# Designing an antibody Fv against the bacterial addiction module toxin RelE

RelE sequence: MYEIIIKKSALKELRNIPKTLRLQIITKIDELASDLRPQGVKKLESSKNDYRIRVGDFRIVYQIYDDRLIIDVIKVAHRREVYKNK

Starting Fv, with heavy (H:) and light (L:) chains each numbered sequentially: VH: QVQLVQSGAEVKKPGASVKVSCKASGYTFTTYAINWVRQATGQGLEWMGWISLSKGRAGYAQKFQGRVTMTRNTSISTAYMELSSLRSEDTAVYYCARAPPFAFLGGLDYWGQGTTVTVSS VL: QSVLTQPPSVSAAPGQKVTISCSGSSSNYDPNFVSWYQQLPGTAPKLLIYDIDDRHSGIPDRFSGSKSGTSATLGITGLQTGDEADYYCGTRAQDSLQNLVFGGGTKLTVL

Here is the predicted structure of the unmutated complex.
Amino acid sequence: MYEIIIKKSALKELRNIPKTLRLQIITKIDELASDLRPQGVKKLESSKNDYRIRVGDFRIVYQIYDDRLIIDVIKVAHRREVYKNK
Amino acid sequence: QVQLVQSGAEVKKPGASVKVSCKASGYTFTTYAINWVRQATGQGLEWMGWISLSKGRAGYAQKFQGRVTMTRNTSISTAYMELSSLRSEDTAVYYCARAPPFAFLGGLDYWGQGTTVTVSS
Amino acid sequence: QSVLTQPPSVSAAPGQKVTISCSGSSSNYDPNFVSWYQQLPGTAPKLLIYDIDDRHSGIPDRFSGSKSGTSATLGITGLQTGDEADYYCGTRAQDSLQNLVFGGGTKLTVL
């Protein structure tokens, strides 16, 4: 089973999400450890190893490292948050 | 309405094992994790580990790695903690507590009543 | 071992205010996810505050949480004799995404 790592910035975003929706997102992230590419996943063509899933209006971006059995959650963002806060 | 009900007190000899159960009700069992926390008499809280209830993924505190096993049975909404090779310093009250799968987000919001485990020679 | 430091005890008279601190080295804990627990004598702990300053359901607003630098603080105003308990902070360990650590606890005495 894969180990899940969550980047500090993604953890900060999760803290700011209302509790009920945050639980849905965290549960979906936890499930990635045994279902790396769930139904509805999209591989992002702008990167070599970024995958995206949707939970409500939120997008969860993660990377899969098969050599270390690691899933690295790198971003949690609302669908309307374009890359304006860099 | 959220309830966590634990199995009863246990008395064990050194070298034995103990398995404590934690039955959940009042919520969707598989969307949360169960954490196990123990407390020796007059001491503070000591985190032991967690188990994700949907897939049974578990993480243990380093101190207990190799002696603790956390499991669940989703059909009866019950989590288990088994501690082996018991010593007198394992005498404590053992609590289960509910949290999101990563316990550091949202805290341990509901706790079982505790299970006293006494290890005496 | 507890990597979070709390004062061993605090005391104040009914109606007064107390604060309880929780601190650790920046390499050992993440103050952004601190939660606070009350343990009345002979009972299981109860969540008061999570995520620094969010009150758990049913917790009165005389319980509050805050952060300053690398320290978290629980504030209790309008002290009542029923507030006499042990108080614990908890947060994630800095070197692990999945581990929780607790402070050593603070005994509150209401005089």
């Amino acid at each position: 089973m894969y180990e899940i790592i969550i980047k500090k910035s993604a953890l900060k975003e999760l803290r700011n999400i209302p509790k009920t929706l945050r639980l849905q997102i965290i549960t979906k992230i936890d499930e990635l450890a045994s279902d790396l590419r769930p139904q509805g996943v999209k591989k992002l063509e702008s990167s070599k190893n970024d995958y995206r899933i949707r939970v409500g209006d939120f997008r969860i971006v993660y990377q899969i490292y098969d050599d270390r059995l690691i899933i690295d959650v790198i971003k949690v963002a609302h669908r309307r948050e374009v890359y304006k806060n860099k | 309405q959220v309830q966590l009900v634990q199995s009863g007190a246990e008395v064990k000899k050194p070298g034995a094992s103990v398995k404590v159960s934690c039955k959940a009700s009042g919520y969707t069992f598989t969307t949360y994790a169960i954490n196990w926390v123990r407390q020796a008499t007059g001491q503070g809280l000591e985190w032991m580990g967690w188990i994700s209830l949907s897939k049974g993924r578990a993480g243990y505190a380093q101190k207990f790695q190799g002696r603790v096993t956390m499991t669940r049975n989703t059909s009866i909404s019950t989590a288990y903690m088994e501690l082996s090779s018991l010593r007198s310093e394992d005498t404590a009250v053992y609590y289960c507590a509910r949290a999101p799968p990563f316990a550091f987000l949202g805290g341990l919001d509901y706790w079982g009543q505790g299970t006293t485990v006494t290890v005496s020679s | 071992q507890s990597v979070l430091t709390q004062p061993p005890s605090v005391s104040a008279a009914p109606g007064q205010k107390v604060t309880i601190s929780c601190s650790g080295s920046s390499s050992n804990y993440d103050p952004n996810f601190v939660s606070w627990y009350q343990q009345l004598p002979g009972t299981a702990p109860k969540l008061l505050i999570y995520d620094i300053d969010d009150r758990h359901s049913g917790i009165p607003d005389r319980f509050s949480g805050s952060k300053s630098g690398t320290s978290a603080t629980l504030g209790i105003t309008g002290l009542q004799t029923g507030d006499e308990a042990d108080y614990y902070c908890g947060t994630r360990a800095q070197d692990s995404l999945q581990n929780l650590v607790f402070g050593g606890g603070t005994k509150l005495t209401v005089l």

All structures and outcomes here are computed rather than measured, with each mutation's effect inferred from how a structure prediction model rates the interface.

## The light chain, CDR-H1 and CDR-H2

Trial 1. What does L:L97I do in CDR-L3?

Prediction: Computed binding is essentially unchanged, so the starting design remains the current lead. L:Leu97 rests against RelE Ile5 and Ile6, whereas isoleucine only grazes RelE Ile4 and Ile6. The site seems to tolerate a differently branched hydrophobic side chain.

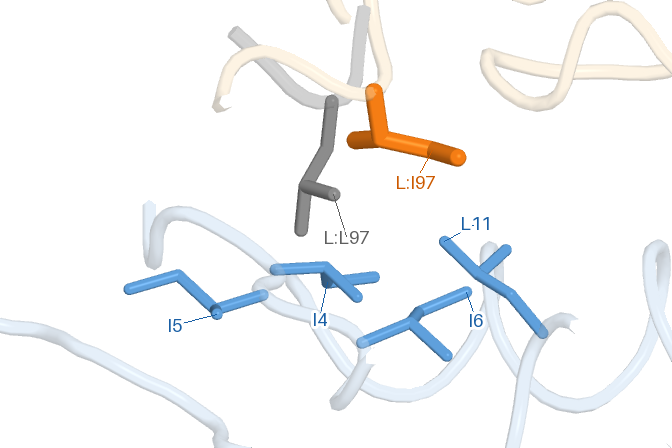
L:L97I beside RelE Ile4, Ile5, Ile6 and Leu11, with the old side chain gray, the new one orange and the target's residues blue. Only one of the repeated predictions is pictured each time, with dashes for its possible hydrogen bonds; some don't hold up in repeat predictions, and the text doesn't count them.

Trial 2. How does H:Y32K in CDR-H1 fare?

Prediction: The variant is predicted to bind more weakly and is set aside. H:Tyr32 lies against RelE Leu23, and lysine is probably a poorer partner for that nonpolar residue. The variant cannot be placed reliably, so its contacts are unknown.

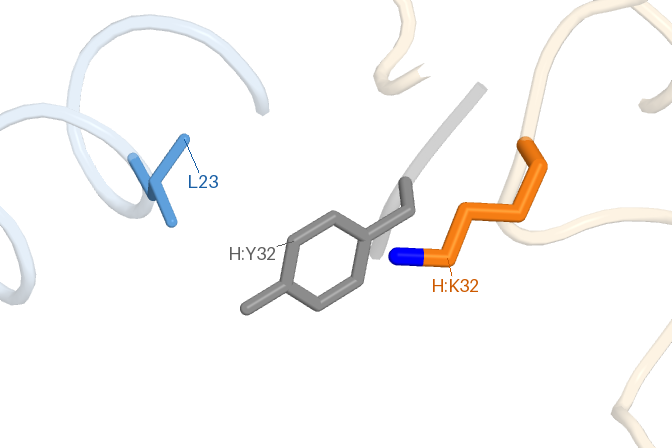
H:Y32K beside RelE Leu23.

Trial 3. What follows from the framework mutation L:Y50E?

Prediction: The calculation has no clear preference, and tyrosine stays. Glutamate keeps tyrosine's contact with RelE Lys19 and adds a salt bridge to it, while L:Asp54 gains one too. The cost of stripping water from these charges may cancel their attraction.

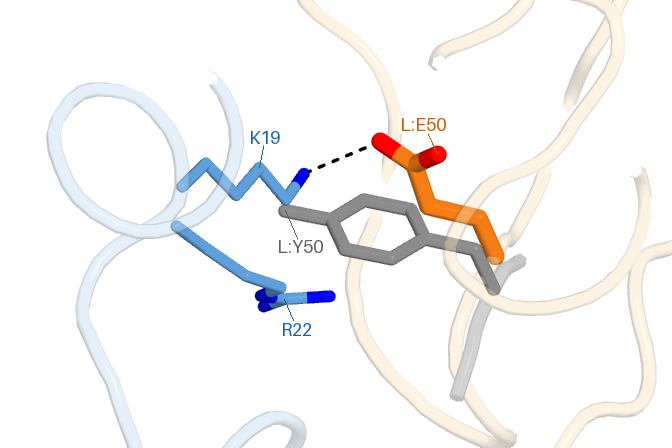
L:Y50E with RelE Lys19 and Arg22.

Trial 4. What happens with H:R57F in CDR-H2?

Prediction: It is predicted to impair binding and is dropped. H:Arg57 touches RelE Met1 and Ala33 and forms a salt bridge with RelE Asp30. No dependable pose emerges for the variant, but phenylalanine cannot supply that charge pair, a likely reason for the decline.

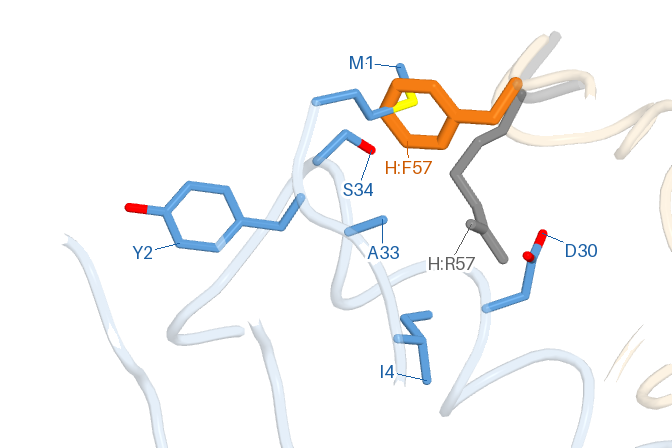
H:R57F laid onto the earlier design's pose, near RelE Met1, Asp30 and Ala33.

Trial 5. What is the effect of L:N32V in CDR-L1?

Prediction: Computed binding holds about level, and the mutation is not kept. Asparagine only brushes RelE Arg15, while valine settles against RelE Leu11, Lys12 and Arg15. L:Asp30 also gains a salt bridge to RelE Lys12, and L:Phe33 reaches RelE Leu14 and Arg22. Heavy-chain losses may offset this: H:Thr31 and H:Ser52 give up hydrogen bonds to RelE Thr27 and Asp30, and H:Tyr32 leaves RelE Leu23.

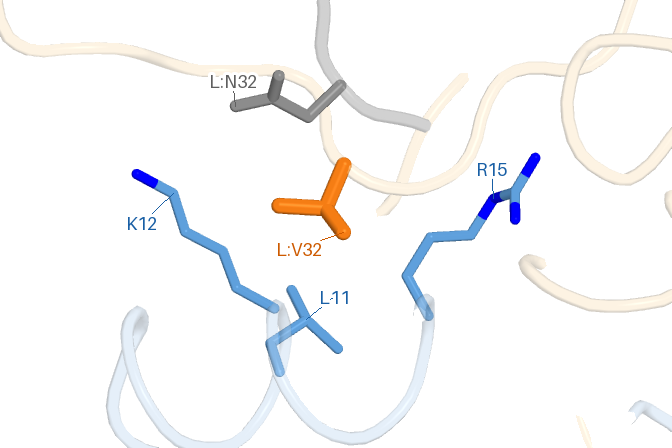
L:N32V among RelE Leu11, Lys12 and Arg15.

Trial 6. And the neighboring mutation L:F33Y?

Prediction: This variant is predicted to bind more tightly and becomes the current lead. Phenylalanine contacts RelE Leu11 and Arg15, of which tyrosine keeps only Arg15. Elsewhere, H:Ser54 and H:Lys55 meet RelE Glu31, the serine with a hydrogen bond. The local contacts do not explain the gain, which may come from a shift in how the Fv sits.

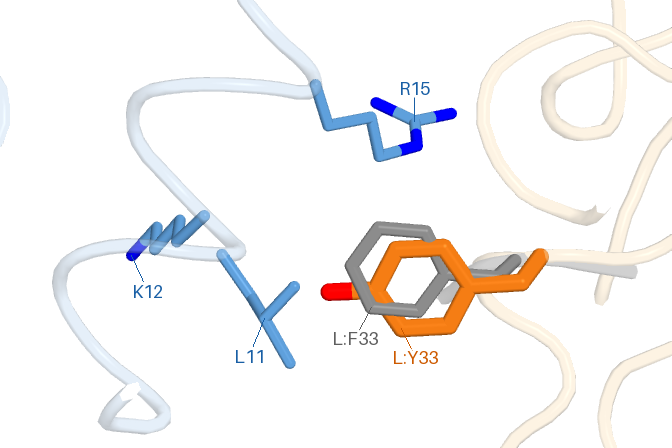
L:F33Y with RelE Leu11, Lys12 and Arg15.

## CDR-H3 and CDR-H2

Trial 7. What does H:F104V do in CDR-H3?

Prediction: Computed binding goes down sharply, so phenylalanine stays. Its ring lies on RelE Leu11, whereas valine, apparently too short, makes no lasting contact. L:Tyr33 gains a hydrogen bond to that leucine's backbone, but H:Ser54 loses RelE Glu31 and H:Lys55 loses RelE Ser34.

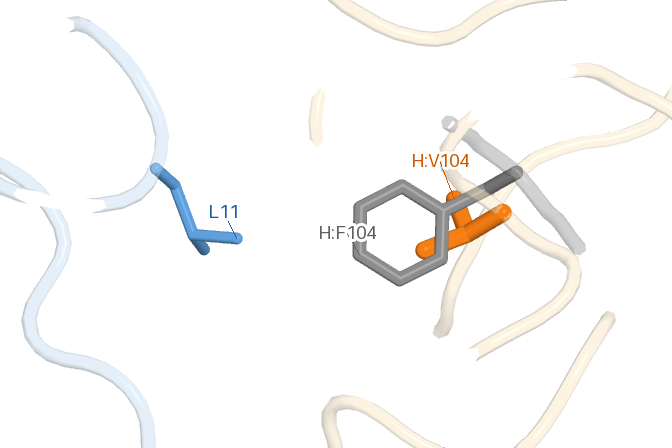
H:F104V beside RelE Leu11.

Trial 8. How does H:P101H fare in the same loop?

Prediction: It is strongly disfavored by the calculation and is discarded. H:Pro101 sits against Ile26 and Asp30 on a RelE helix. Histidine may be too bulky or polar for that spot, though the variant's placement is too uncertain to tell.

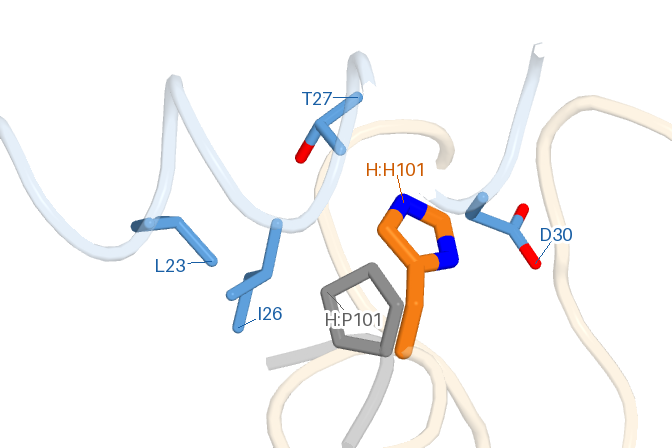
H:P101H near RelE Leu23, Ile26, Thr27 and Asp30.

Trial 9. What about H:P101V?

Prediction: It is predicted to improve binding and joins the current lead. Valine keeps proline's contacts with RelE Ile26 and Asp30, while hydrogen bonds from H:Thr31, H:Ser52 and H:Ser54 to RelE Thr27, Asp30 and Glu31, respectively, disappear. The contacts alone do not account for the gain. Valine, compact and nonpolar like proline, may fit more closely or let the backbone relax.

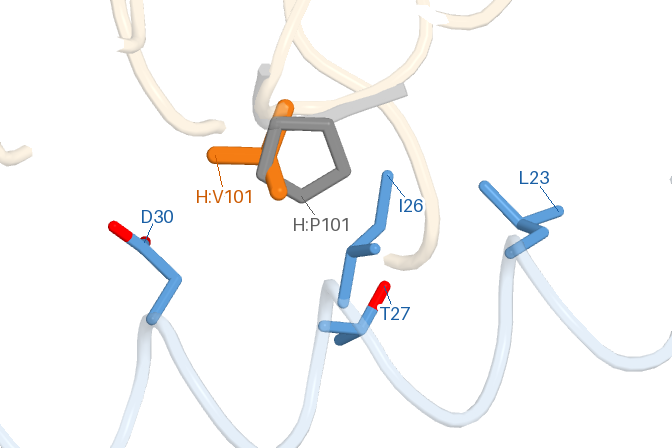
H:P101V near RelE Leu23, Ile26, Thr27 and Asp30.

Trial 10. What comes of H:R57L in CDR-H2?

Prediction: The variant is predicted to bind far more weakly, and arginine remains. Leucine yields no trustworthy pose. Like phenylalanine, it could in principle touch RelE Met1 and Ala33 but cannot pair with RelE Asp30, which suggests that arginine's charge matters.

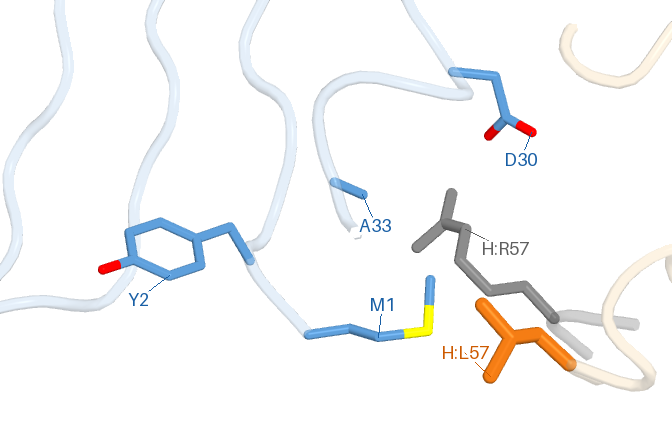
H:R57L with RelE Met1, Tyr2, Asp30 and Ala33.

## CDR-L3

Trial 11. What is the effect of L:L97R?

Prediction: It is predicted to diminish binding greatly and is dropped. In the current lead, leucine nestles against Ile4 and Ile6 on a RelE strand. Arginine instead forms a salt bridge with RelE Glu3. H:Ser52 regains its hydrogen bond to RelE Asp30, but H:Val101 loses RelE Ile26 and H:Phe102 loses RelE Asp30. The polar gains seem a poor trade for this packing.

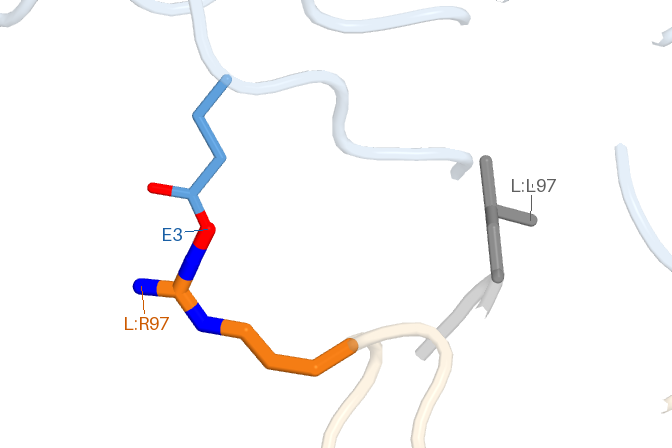
L:L97R near RelE Glu3, with the old binder laid onto the new pose.

Trial 12. What does L:R92L do?

Prediction: Computed binding goes down steeply, so arginine is retained. It hardly reaches RelE Leu11, whereas leucine makes firm contact. H:Val101 gains RelE Thr27, and backbone-mediated hydrogen bonds link L:Ser26 to RelE Lys8 and L:Tyr33 to RelE Arg15. However, H:Phe104 loses RelE Leu11, and H:Leu105 loses its backbone hydrogen bond to RelE Arg22. The new leucine may displace a better partner for RelE Leu11.

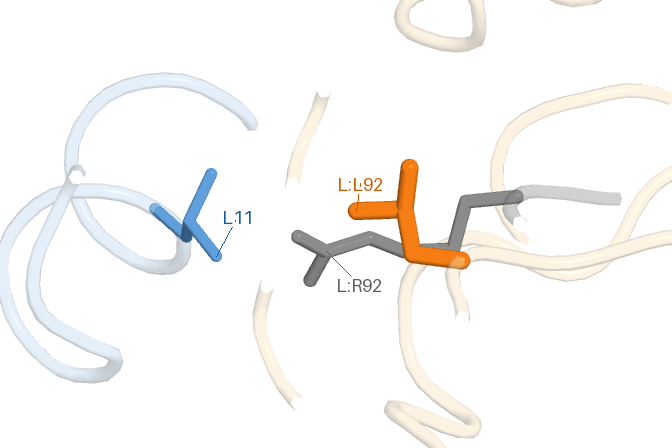
L:R92L beside RelE Leu11.

## Along the RelE helices

Trial 13. How does H:P100A in CDR-H3 fare?

Prediction: The calculation disfavors it, and proline stays. Proline only skims RelE Leu23 and Ile26, and alanine skims just Leu23. H:Leu105 gains RelE Arg15 but loses its hydrogen bond to RelE Arg22, while H:Val101 and H:Phe102 lose RelE Ile26 and Asp30, respectively. Proline's rigidity probably holds these neighbors in position.

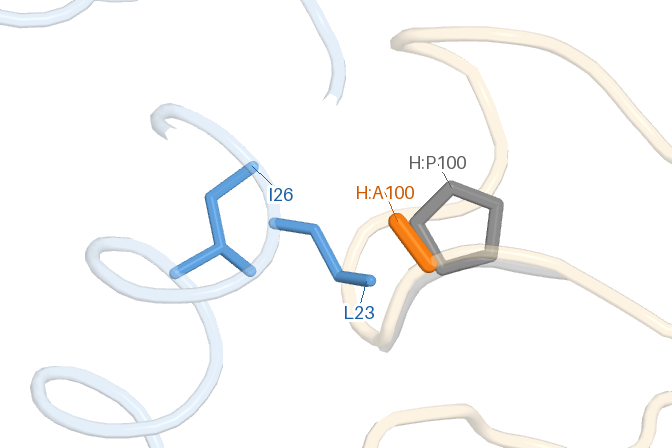
H:P100A with RelE Leu23 and Ile26.

Trial 14. What happens with L:Y33R in CDR-L1?

Prediction: It is predicted to impair binding severely and is set aside. Tyrosine leans on RelE Arg15, as phenylalanine does in the starting design. The variant has no reliable pose, but replacing a ring with a positive charge beside that arginine plausibly causes repulsion.

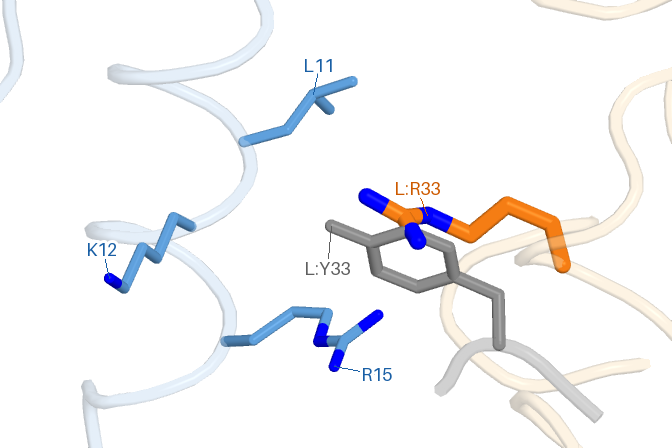
L:Y33R with RelE Leu11, Lys12 and Arg15.

Trial 15. What follows from H:F102S in CDR-H3?

Prediction: The variant is predicted to bind much more weakly and is not kept. H:Phe102 spans RelE's strand residue Ile6 and helix residues Ile26, Ile29 and Asp30. Small, polar serine presumably leaves this largely hydrophobic patch uncovered, although its own contacts cannot be modelled with confidence.

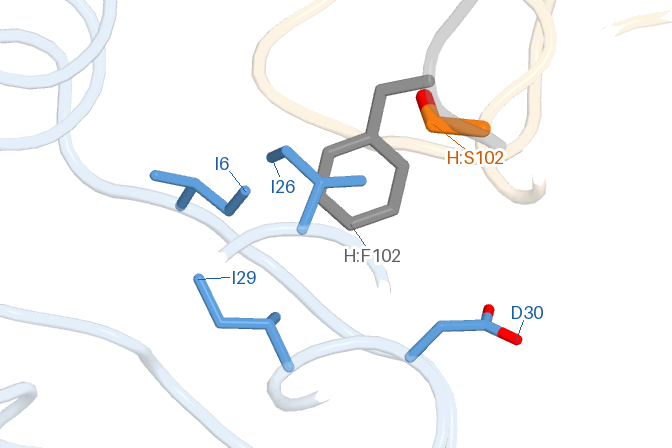
H:F102S among RelE Ile6, Ile26, Ile29 and Asp30.

## Around RelE Asp30

Trial 16. What does L:Q98Y do in CDR-L3?

Prediction: It is predicted to boost binding and enters the current lead. Glutamine scarcely meets RelE Asp30, while tyrosine both rests against it and hydrogen-bonds to it. The longer, stiffer side chain seems to bring a donor within reach of the aspartate.

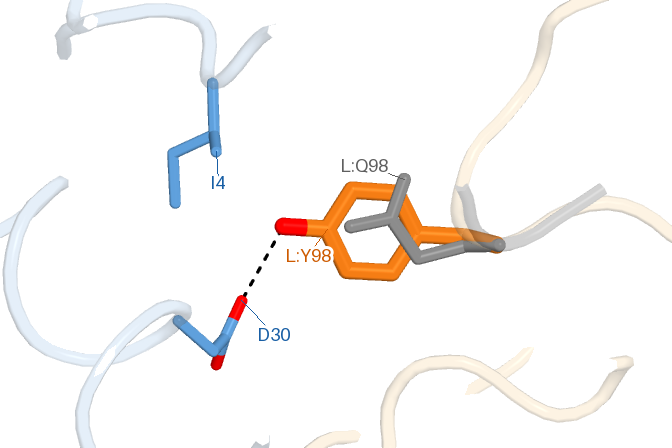
L:Q98Y with RelE Ile4 and Asp30.

Trial 17. What does H:S52K do in CDR-H2?

Prediction: Computed binding goes down, and serine stays. Serine has only a glancing contact with RelE Asp30, whereas lysine presses against it and forms a salt bridge. H:Arg57 loses its own bridge to that aspartate, so lysine appears to displace a more useful partner.

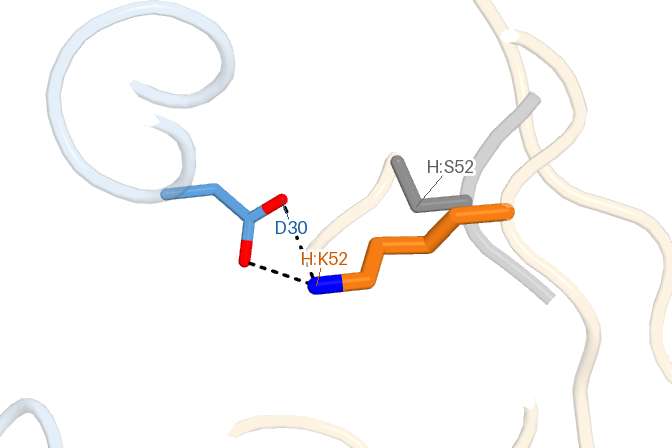
H:S52K beside RelE Asp30.

## The interface as a whole

The best design carries L:F33Y, H:P101V and L:Q98Y. It is predicted to bind far more tightly than the starting Fv, and its interface is modelled with confidence.

Final sequence: VH: QVQLVQSGAEVKKPGASVKVSCKASGYTFTTYAINWVRQATGQGLEWMGWISLSKGRAGYAQKFQGRVTMTRNTSISTAYMELSSLRSEDTAVYYCARAPVFAFLGGLDYWGQGTTVTVSS VL: QSVLTQPPSVSAAPGQKVTISCSGSSSNYDPNYVSWYQQLPGTAPKLLIYDIDDRHSGIPDRFSGSKSGTSATLGITGLQTGDEADYYCGTRAQDSLYNLVFGGGTKLTVL

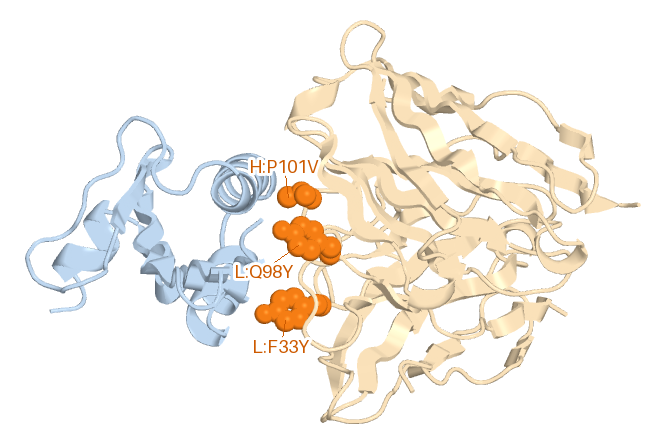
The final complex, with RelE pale blue, the Fv pale orange and the side chains changed by L:F33Y, H:P101V and L:Q98Y as orange spheres.

What does RelE want from a binder?

The predictions favor a hydrophobic CDR-H3. It needs large rings at H:Phe102, over RelE Ile6, Ile26 and Ile29, and at H:Phe104, over RelE Leu11. Compact H:Val101 suits RelE Ile26, and H:Pro100 probably shapes the loop. An aliphatic side chain such as L:Leu97 covers the RelE strand.

The calculation also prefers aromatic residues at H:Tyr32, against RelE Leu23, and at L:Tyr33, against RelE Arg15. RelE Asp30 is best served by a salt bridge from H:Arg57 together with a hydrogen bond from L:Tyr98. Salt bridges from H:Asp109 to RelE Lys19 and from L:Asp51 to RelE Arg22 appear in the final model, though no trial mutates them.

The predictions argue against shrinking the CDR-H3 rings, putting histidine in place of H:Val101, making H:Arg57 nonpolar, or placing positive charges at H:Tyr32, L:Tyr33 or L:Leu97. They also disfavor new contacts that come at the expense of the established partners of RelE Leu11 and Asp30.